Scientist: The target is an anti-sigma factor antagonist from Streptosporangiales: MQHEHGLTVTLRPHSAHLHTVLVAGDLDHHTAFRLRAALDEIALAPGAGVVIDLSAMTFCDSTGISILVAAHQRAHEAGAALALAGMERDIVYVFQIMGLDRLLALYDTPEEAIAALRRPREG

The starting minibinder is: SPQEMQDAKDTAEIFKIIFEAREAGTPIPELQAELEGKFAGASDKIKQSIKFFVAILEIVAAQ

Predicted structure:
């Protein structure tokens, strides 16, 4: 019987063009499919935004990182924006050392990310 | 614990090495070899961390 340290992914429309995705638990090769599936439900188009709230994420492996990078790439290709928010300080430091902060937009809080993504895109 | 303290020191040293290598433009295979060589005697946790960090660097480089 498999008892997992699971991942809970909660997708919520914040507005017509902005979704938030709350990630709670361990984002790893066993659980990453849950985040991928939730992200696939979001219709991306120019002007759309996605905030991934990572404030309840407890662990992230390289599979988890790959999903986040792929989500950014998919959003970028669709003319949409993706932001990550609320990561623990130690995880932010890992992202910064690895250069992920230059690839992925990081915000301290979901509220800051939401505010940033609600601004009109320059065209 | 003494092992946890040593692992923390090793982790800090690994990050310093990675930061300097990225500033210098060191190719990932050379950085990986340096880390694996320097930390060959480190704990399994540290060795797994090195594999994880190299995988992340490869993901970033592929973009």
């Amino acid at each position: 019987m498999q008892h997992e340290h699971g991942l809970t992914v909660t997708l919520r429309p914040h507005s017509a063009h902005l979704h938030t995705v709350l990630v709670a638990g361990d984002l790893d090769h066993h659980t990453a499919f849950r985040l991928r599936a939730a992200l696939d439900e979001i219709a991306l188009a120019p002007g759309a935004g996605v905030v991934i709230d990572l404030s309840a994420m407890t662990f992230c492996d390289s599979t988890g990182i790959s999903i986040l990078v792929a989500a950014h790439q998919r959003a970028h290709e669709a003319g949409a924006a993706l932001a990550l928010a609320g990561m623990e300080r130690d995880i932010v430091y890992v992202f910064q050392i690895m250069g992920l902060d230059r690839l992925l937009a990081l915000y301290d809080t979901p509220e800051e990310a939401i505010a940033a993504l609600r601004r009109p895109r320059e065209g | 614990s003494p092992q946890e303290m040593q692992d923390a020191k090793d982790t800090a040293e690994i990050f310093k090495i990675i930061f300097e290598a990225r500033e210098a433009g060191t190719p990932i295979p050379e950085l990986q070899a340096e880390l694996e060589g320097k930390f060959a005697g480190a704990s399994d946790k540290i060795k797994q961390s090195i594999k994880f960090f190299v995988a992340i660097l490869e993901i970033v480089a592929a973009q």

All structures and binding outcomes here are computed, not measured.

How does changing binder Phe15 to Ala compare with the starting reference?

Colleague: It probably underperforms by a wide margin. Phe15, in helix 1, rests against target Tyr93, Ile97 and Met98. Alanine removes the ring covering that greasy patch, and no reliable complex is predicted.

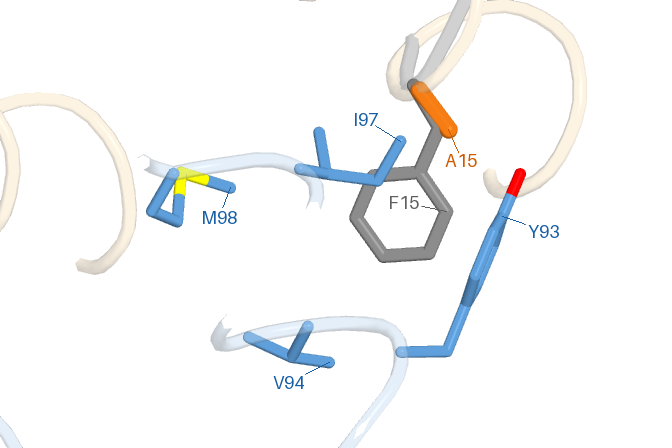
Phe15 to Ala on the earlier pose, old side chain gray and new orange, with target Tyr93, Ile97 and Met98 in blue. The close-ups each come from a single predicted structure, whose polar contacts are dashed; some don't hold up in repeat predictions, and the text doesn't count them.

Scientist: Could Ile56 to Gly weaken the interaction?

Colleague: Yes, it is predicted to weaken it greatly. Ile56, in helix 3, lies against target Met98 and Leu100. Glycine offers no side chain and may loosen the helix; the binder's placement becomes uncertain.

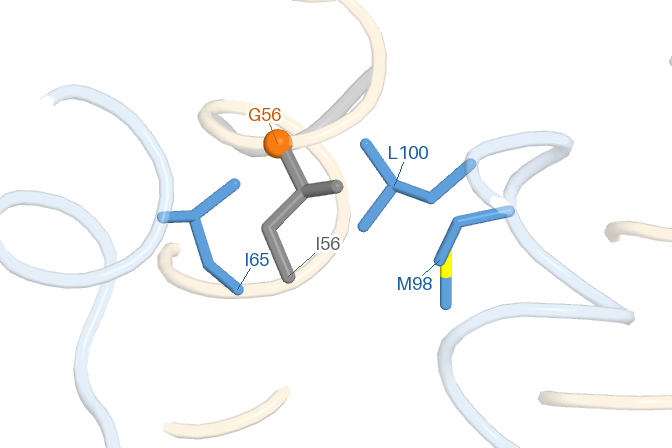
Ile56 to Gly on the earlier pose, with target Ile65, Met98 and Leu100.

Scientist: Does Phe19 to Lys bring stronger binding?

Colleague: Yes, stronger binding is predicted, and this mutant becomes the reference. Phe19, in helix 1, has no consistent target contact, whereas lysine reaches target Ile97. Its flexible stem may pack there while the charged tip stays in water.

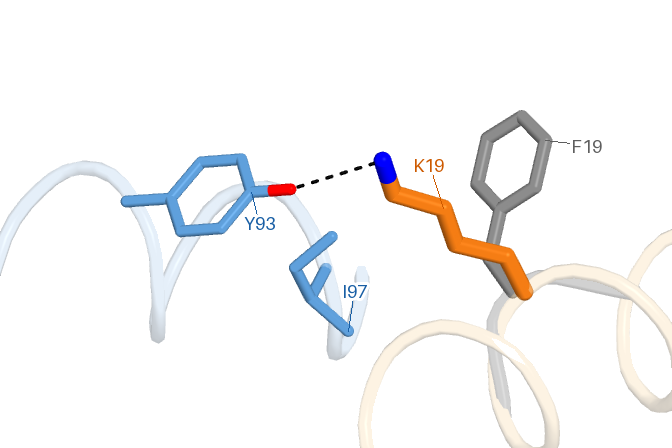
Phe19 to Lys, with target Tyr93 and Ile97.

Scientist: What happens to predicted affinity with Phe15 to Trp?

Colleague: It falls sharply, and the model finds no convincing bound arrangement. Tryptophan is still aromatic, but may be too bulky for phenylalanine's place against target Tyr93, Ile97 and Met98.

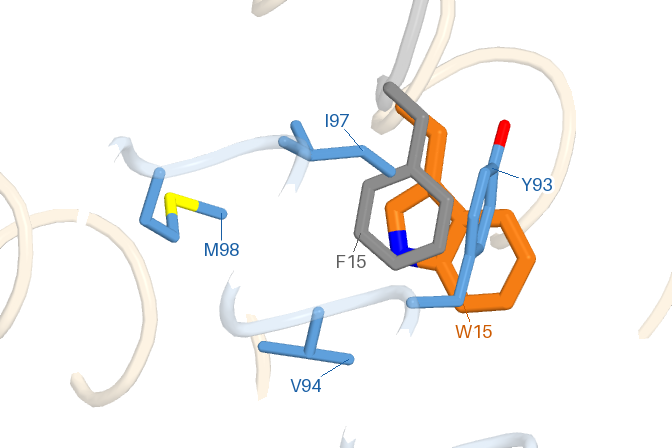
Phe15 to Trp, with target Tyr93, Ile97 and Met98.

Scientist: How does Phe15 to Ser compare?

Colleague: It probably underperforms the reference. Serine only grazes target Tyr93, Val94 and Ile97. Binder Ile18, Phe52 and Ile59 also lose their respective contacts with target Met98, Ser62 and Val69. Binder Arg22 gains a hydrogen bond to the target's Met98 backbone, and binder Ile56 reaches target Phe95, but these apparently fail to compensate.

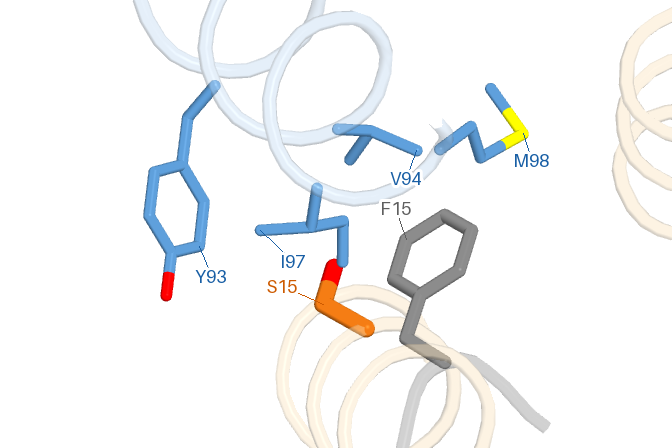
Phe15 to Ser, with target Tyr93, Val94 and Ile97.

Scientist: Could Phe15 to Val weaken the interaction?

Colleague: Yes, much weaker binding is expected, with no dependable docking. Valine is hydrophobic but probably cannot span the patch as phenylalanine does. The contacts don't explain why serine suffers less.

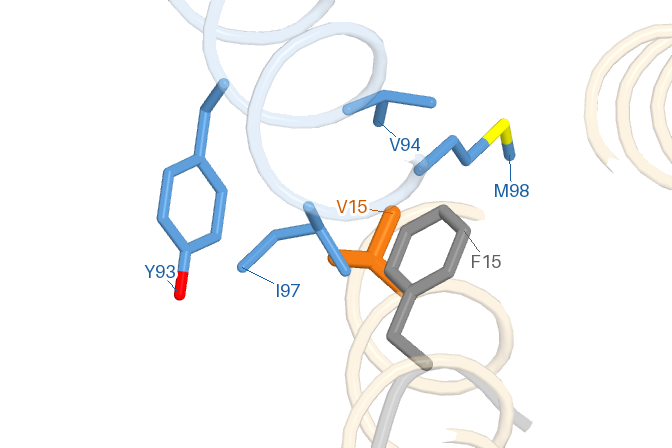
Phe15 to Val, with target Tyr93, Ile97 and Met98.

Scientist: Does Leu57 to Glu strengthen binding?

Colleague: No, predicted binding weakens greatly and the complex becomes uncertain. Leu57, in helix 3, touches target Met98, whose nonpolar side chain would do little to repay a carboxylate for giving up water.

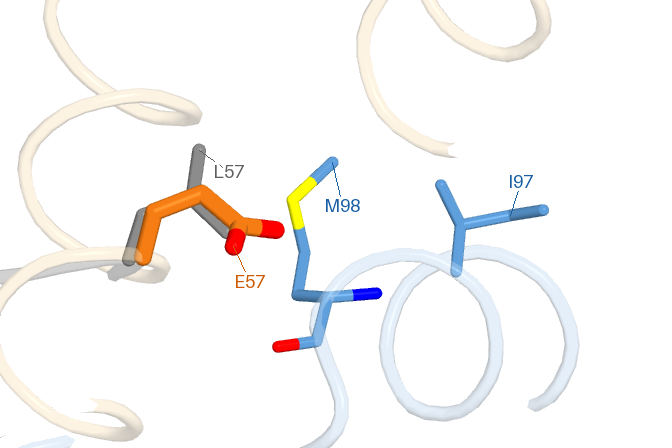
Leu57 to Glu on the earlier pose, with target Ile97 and Met98.

Scientist: How does predicted affinity respond to Ile59 to Lys?

Colleague: It drops steeply, leaving no trustworthy placement. Ile59, in helix 3, sits against Ile65, Ser66 and Val69 on a target helix. That mostly nonpolar surface probably suits a branched hydrocarbon better than a charge.

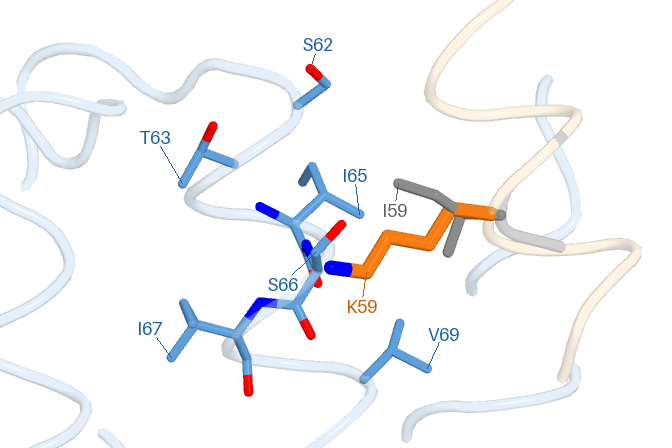
Ile59 to Lys on the earlier pose, with target Ile65, Ser66 and Val69.

Scientist: How does Ile56 to Gln fare against the reference?

Colleague: Probably far worse, again without a reliable complex. Glutamine has the bulk glycine lacks, but brings a polar amide to the spot facing target Met98 and Leu100. Together, these mutants suggest the bulk must be hydrophobic.

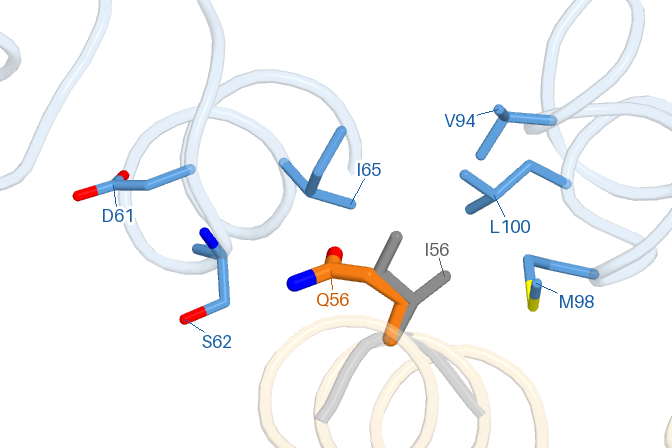
Ile56 to Gln on the earlier pose, with target Ile65, Met98 and Leu100.

Scientist: Could Gln63 to Asn weaken the interaction?

Colleague: Unlikely; it is predicted to strengthen it, so the reference takes this change. At the binder's C-terminus, the shorter amide stops packing against target Gln73 but still hydrogen-bonds to it and touches target Val69 and Leu103. The benefit may come from target Arg102, which gains a hydrogen bond to the backbone of binder Val60 and no longer lies near the like charge of binder Arg22.

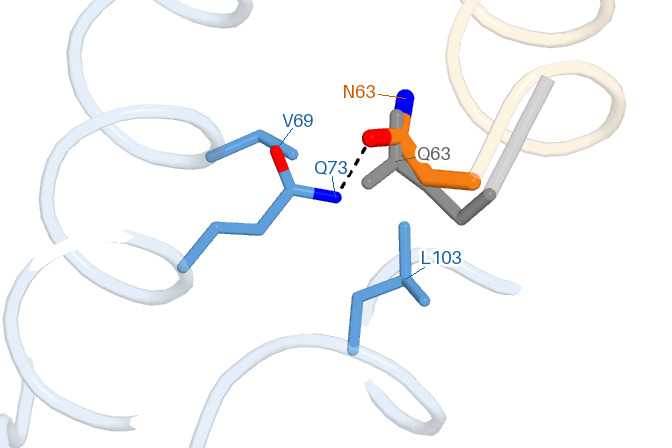
Gln63 to Asn, with target Val69, Gln73 and Leu103.

Scientist: Does Phe52 to Asn bring stronger binding?

Colleague: Yes, much stronger in the prediction, making this the new reference. Phe52, in helix 3, leans on target Cys60, Asp61, Ser62 and Ile65. Asparagine instead hydrogen-bonds to target Ser62 and Thr63, while binder Ser49 gains a hydrogen bond to that serine and binder Phe53 settles against it. Satisfying this polar patch apparently outweighs the packing that binder Phe15, Phe53 and Ile59 lose with target Tyr93, Val94 and Ile65, respectively.

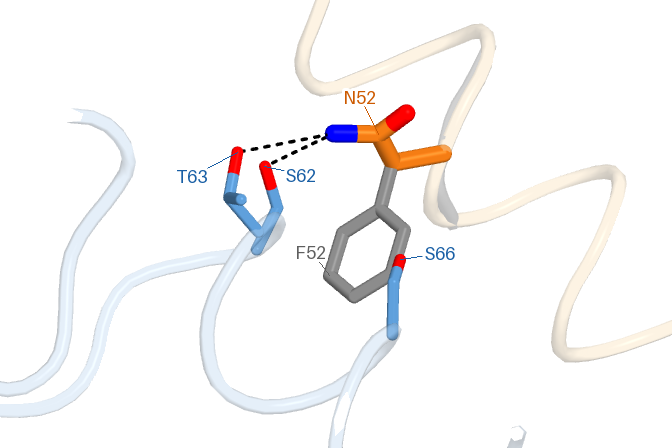
Phe52 to Asn, the old binder laid onto the new pose, with target Ser62, Thr63 and Ser66.

Scientist: What does Leu57 to Phe do to predicted affinity?

Colleague: It falls a long way. Both side chains touch target Met98, and binder Lys19 even gains contact with target Tyr93, so the contacts don't explain it. Taken with glutamate, this suggests leucine's shape matters as well as its nonpolar character.

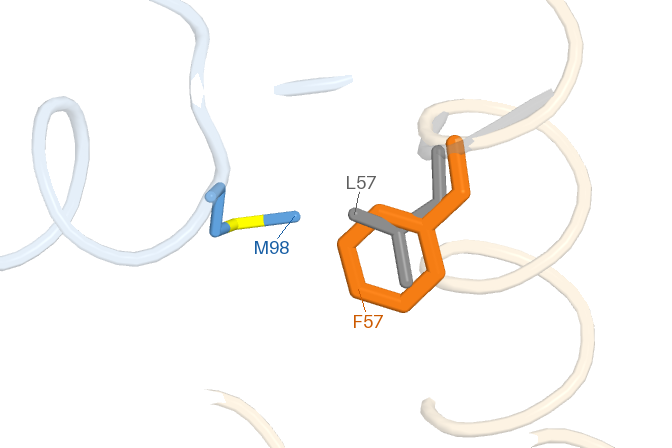
Leu57 to Phe, with target Met98.

Scientist: How does Val60 to Ser affect the binder?

Colleague: It probably underperforms the reference. Val60, late in helix 3, nestles against target Gly99 and Leu100. Serine instead hydrogen-bonds to the target backbone at Met98 and Gly99. Binder Lys19 also reaches target Tyr93, and binder Arg22 bonds to the target's Gln96 backbone. Such bonds replace ones made with water, so they may not repay the lost packing.

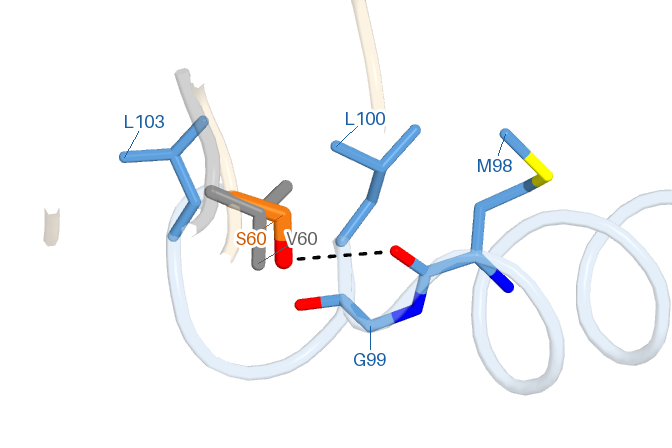
Val60 to Ser, with target Met98, Gly99 and Leu100.

Scientist: Could Asn52 to Gly weaken the interaction?

Colleague: Yes, weaker binding is predicted. Glycine merely brushes target Ser62. Asparagine's hydrogen bonds to target Ser62 and Thr63 vanish, as does the one from binder Ser49, supporting the idea that the amide contributes more than relief from phenylalanine's bulk.

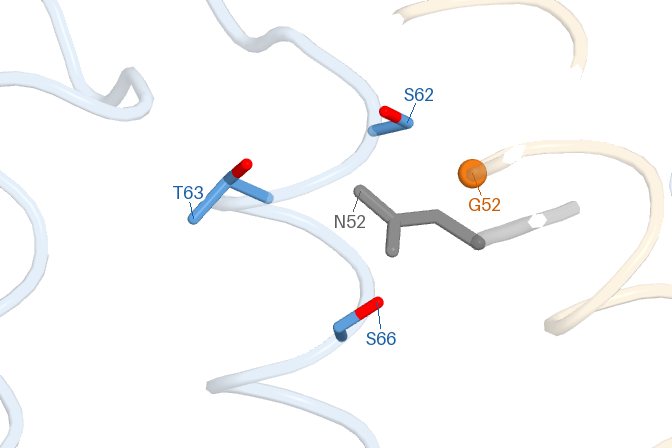
Asn52 to Gly, with target Ser62, Thr63 and Ser66.

Scientist: Does Met5 to Pro strengthen binding?

Colleague: No, predicted binding roughly matches the reference, which keeps methionine. Neither residue makes lasting contact with the target, and proline may be tolerated this early in helix 1.

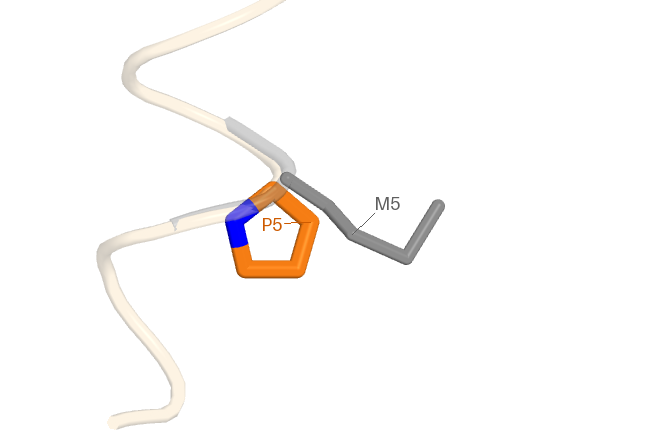
Met5 to Pro, with no target residue close enough to draw.

Scientist: How does predicted affinity change with Arg22 to Leu?

Colleague: It falls. Arg22, in helix 1, hydrogen-bonds to the backbone of target Ile97 and lies along target Met98. Leucine's side chain cannot donate that bond and only skims both residues. Binder Ile18 also loses contact with target Ile97.

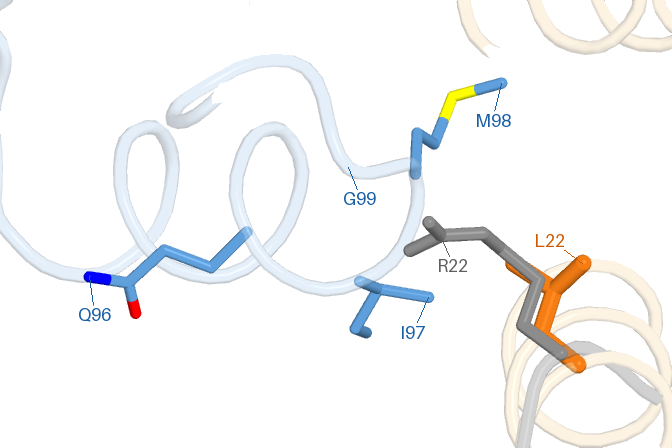
Arg22 to Leu, with target Gln96, Ile97 and Met98.

Scientist: How does Phe53 to Val compare?

Colleague: It probably matches the reference, so phenylalanine stays. At this helix 3 position, valine loses contact with target Ser62 but keeps target Met98, suggesting a smaller hydrophobic residue is enough.

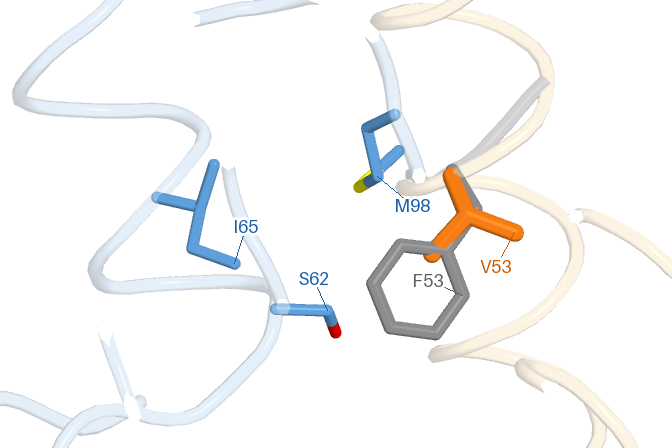
Phe53 to Val, with target Ser62, Ile65 and Met98.

Scientist: Which design ranks highest overall?

Colleague: The one carrying Phe19 to Lys, Gln63 to Asn and Phe52 to Asn. It is predicted to bind far better than the start, with a confidently modelled interface.

Its sequence is: SPQEMQDAKDTAEIFKIIKEAREAGTPIPELQAELEGKFAGASDKIKQSIKNFVAILEIVAAN

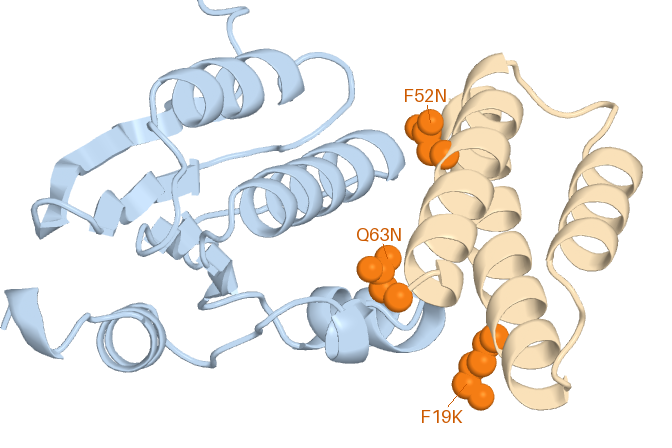
The final complex, target pale blue and binder pale orange, with side chains that differ from the start as orange spheres.

Scientist: What does this target want from a binder?

Colleague: The predictions favor well-fitted hydrophobic side chains around target Ile97, Met98 and Leu100. On the binder, that means phenylalanine at 15, isoleucine at 56, leucine at 57 and valine at 60, with Ile18 alongside and Ile59 covering target Val69. Binder position 53 accepts phenylalanine or valine.

Around that core, they favor specific polar residues: binder Asn52, joined by Ser49, at the target's Ser62 and Thr63 patch, and binder Arg22 bonding to the target's Ile97 backbone. Lysine is preferred at binder position 19 and asparagine at 63.

On the binder, they disfavor charge at 57 or 59, glycine or polar replacements in the hydrophobic core, shrinking Phe15, and adding bulk at 15 or 57. Positions 22 and 52 fare best when they keep side chains that can hydrogen-bond to the target.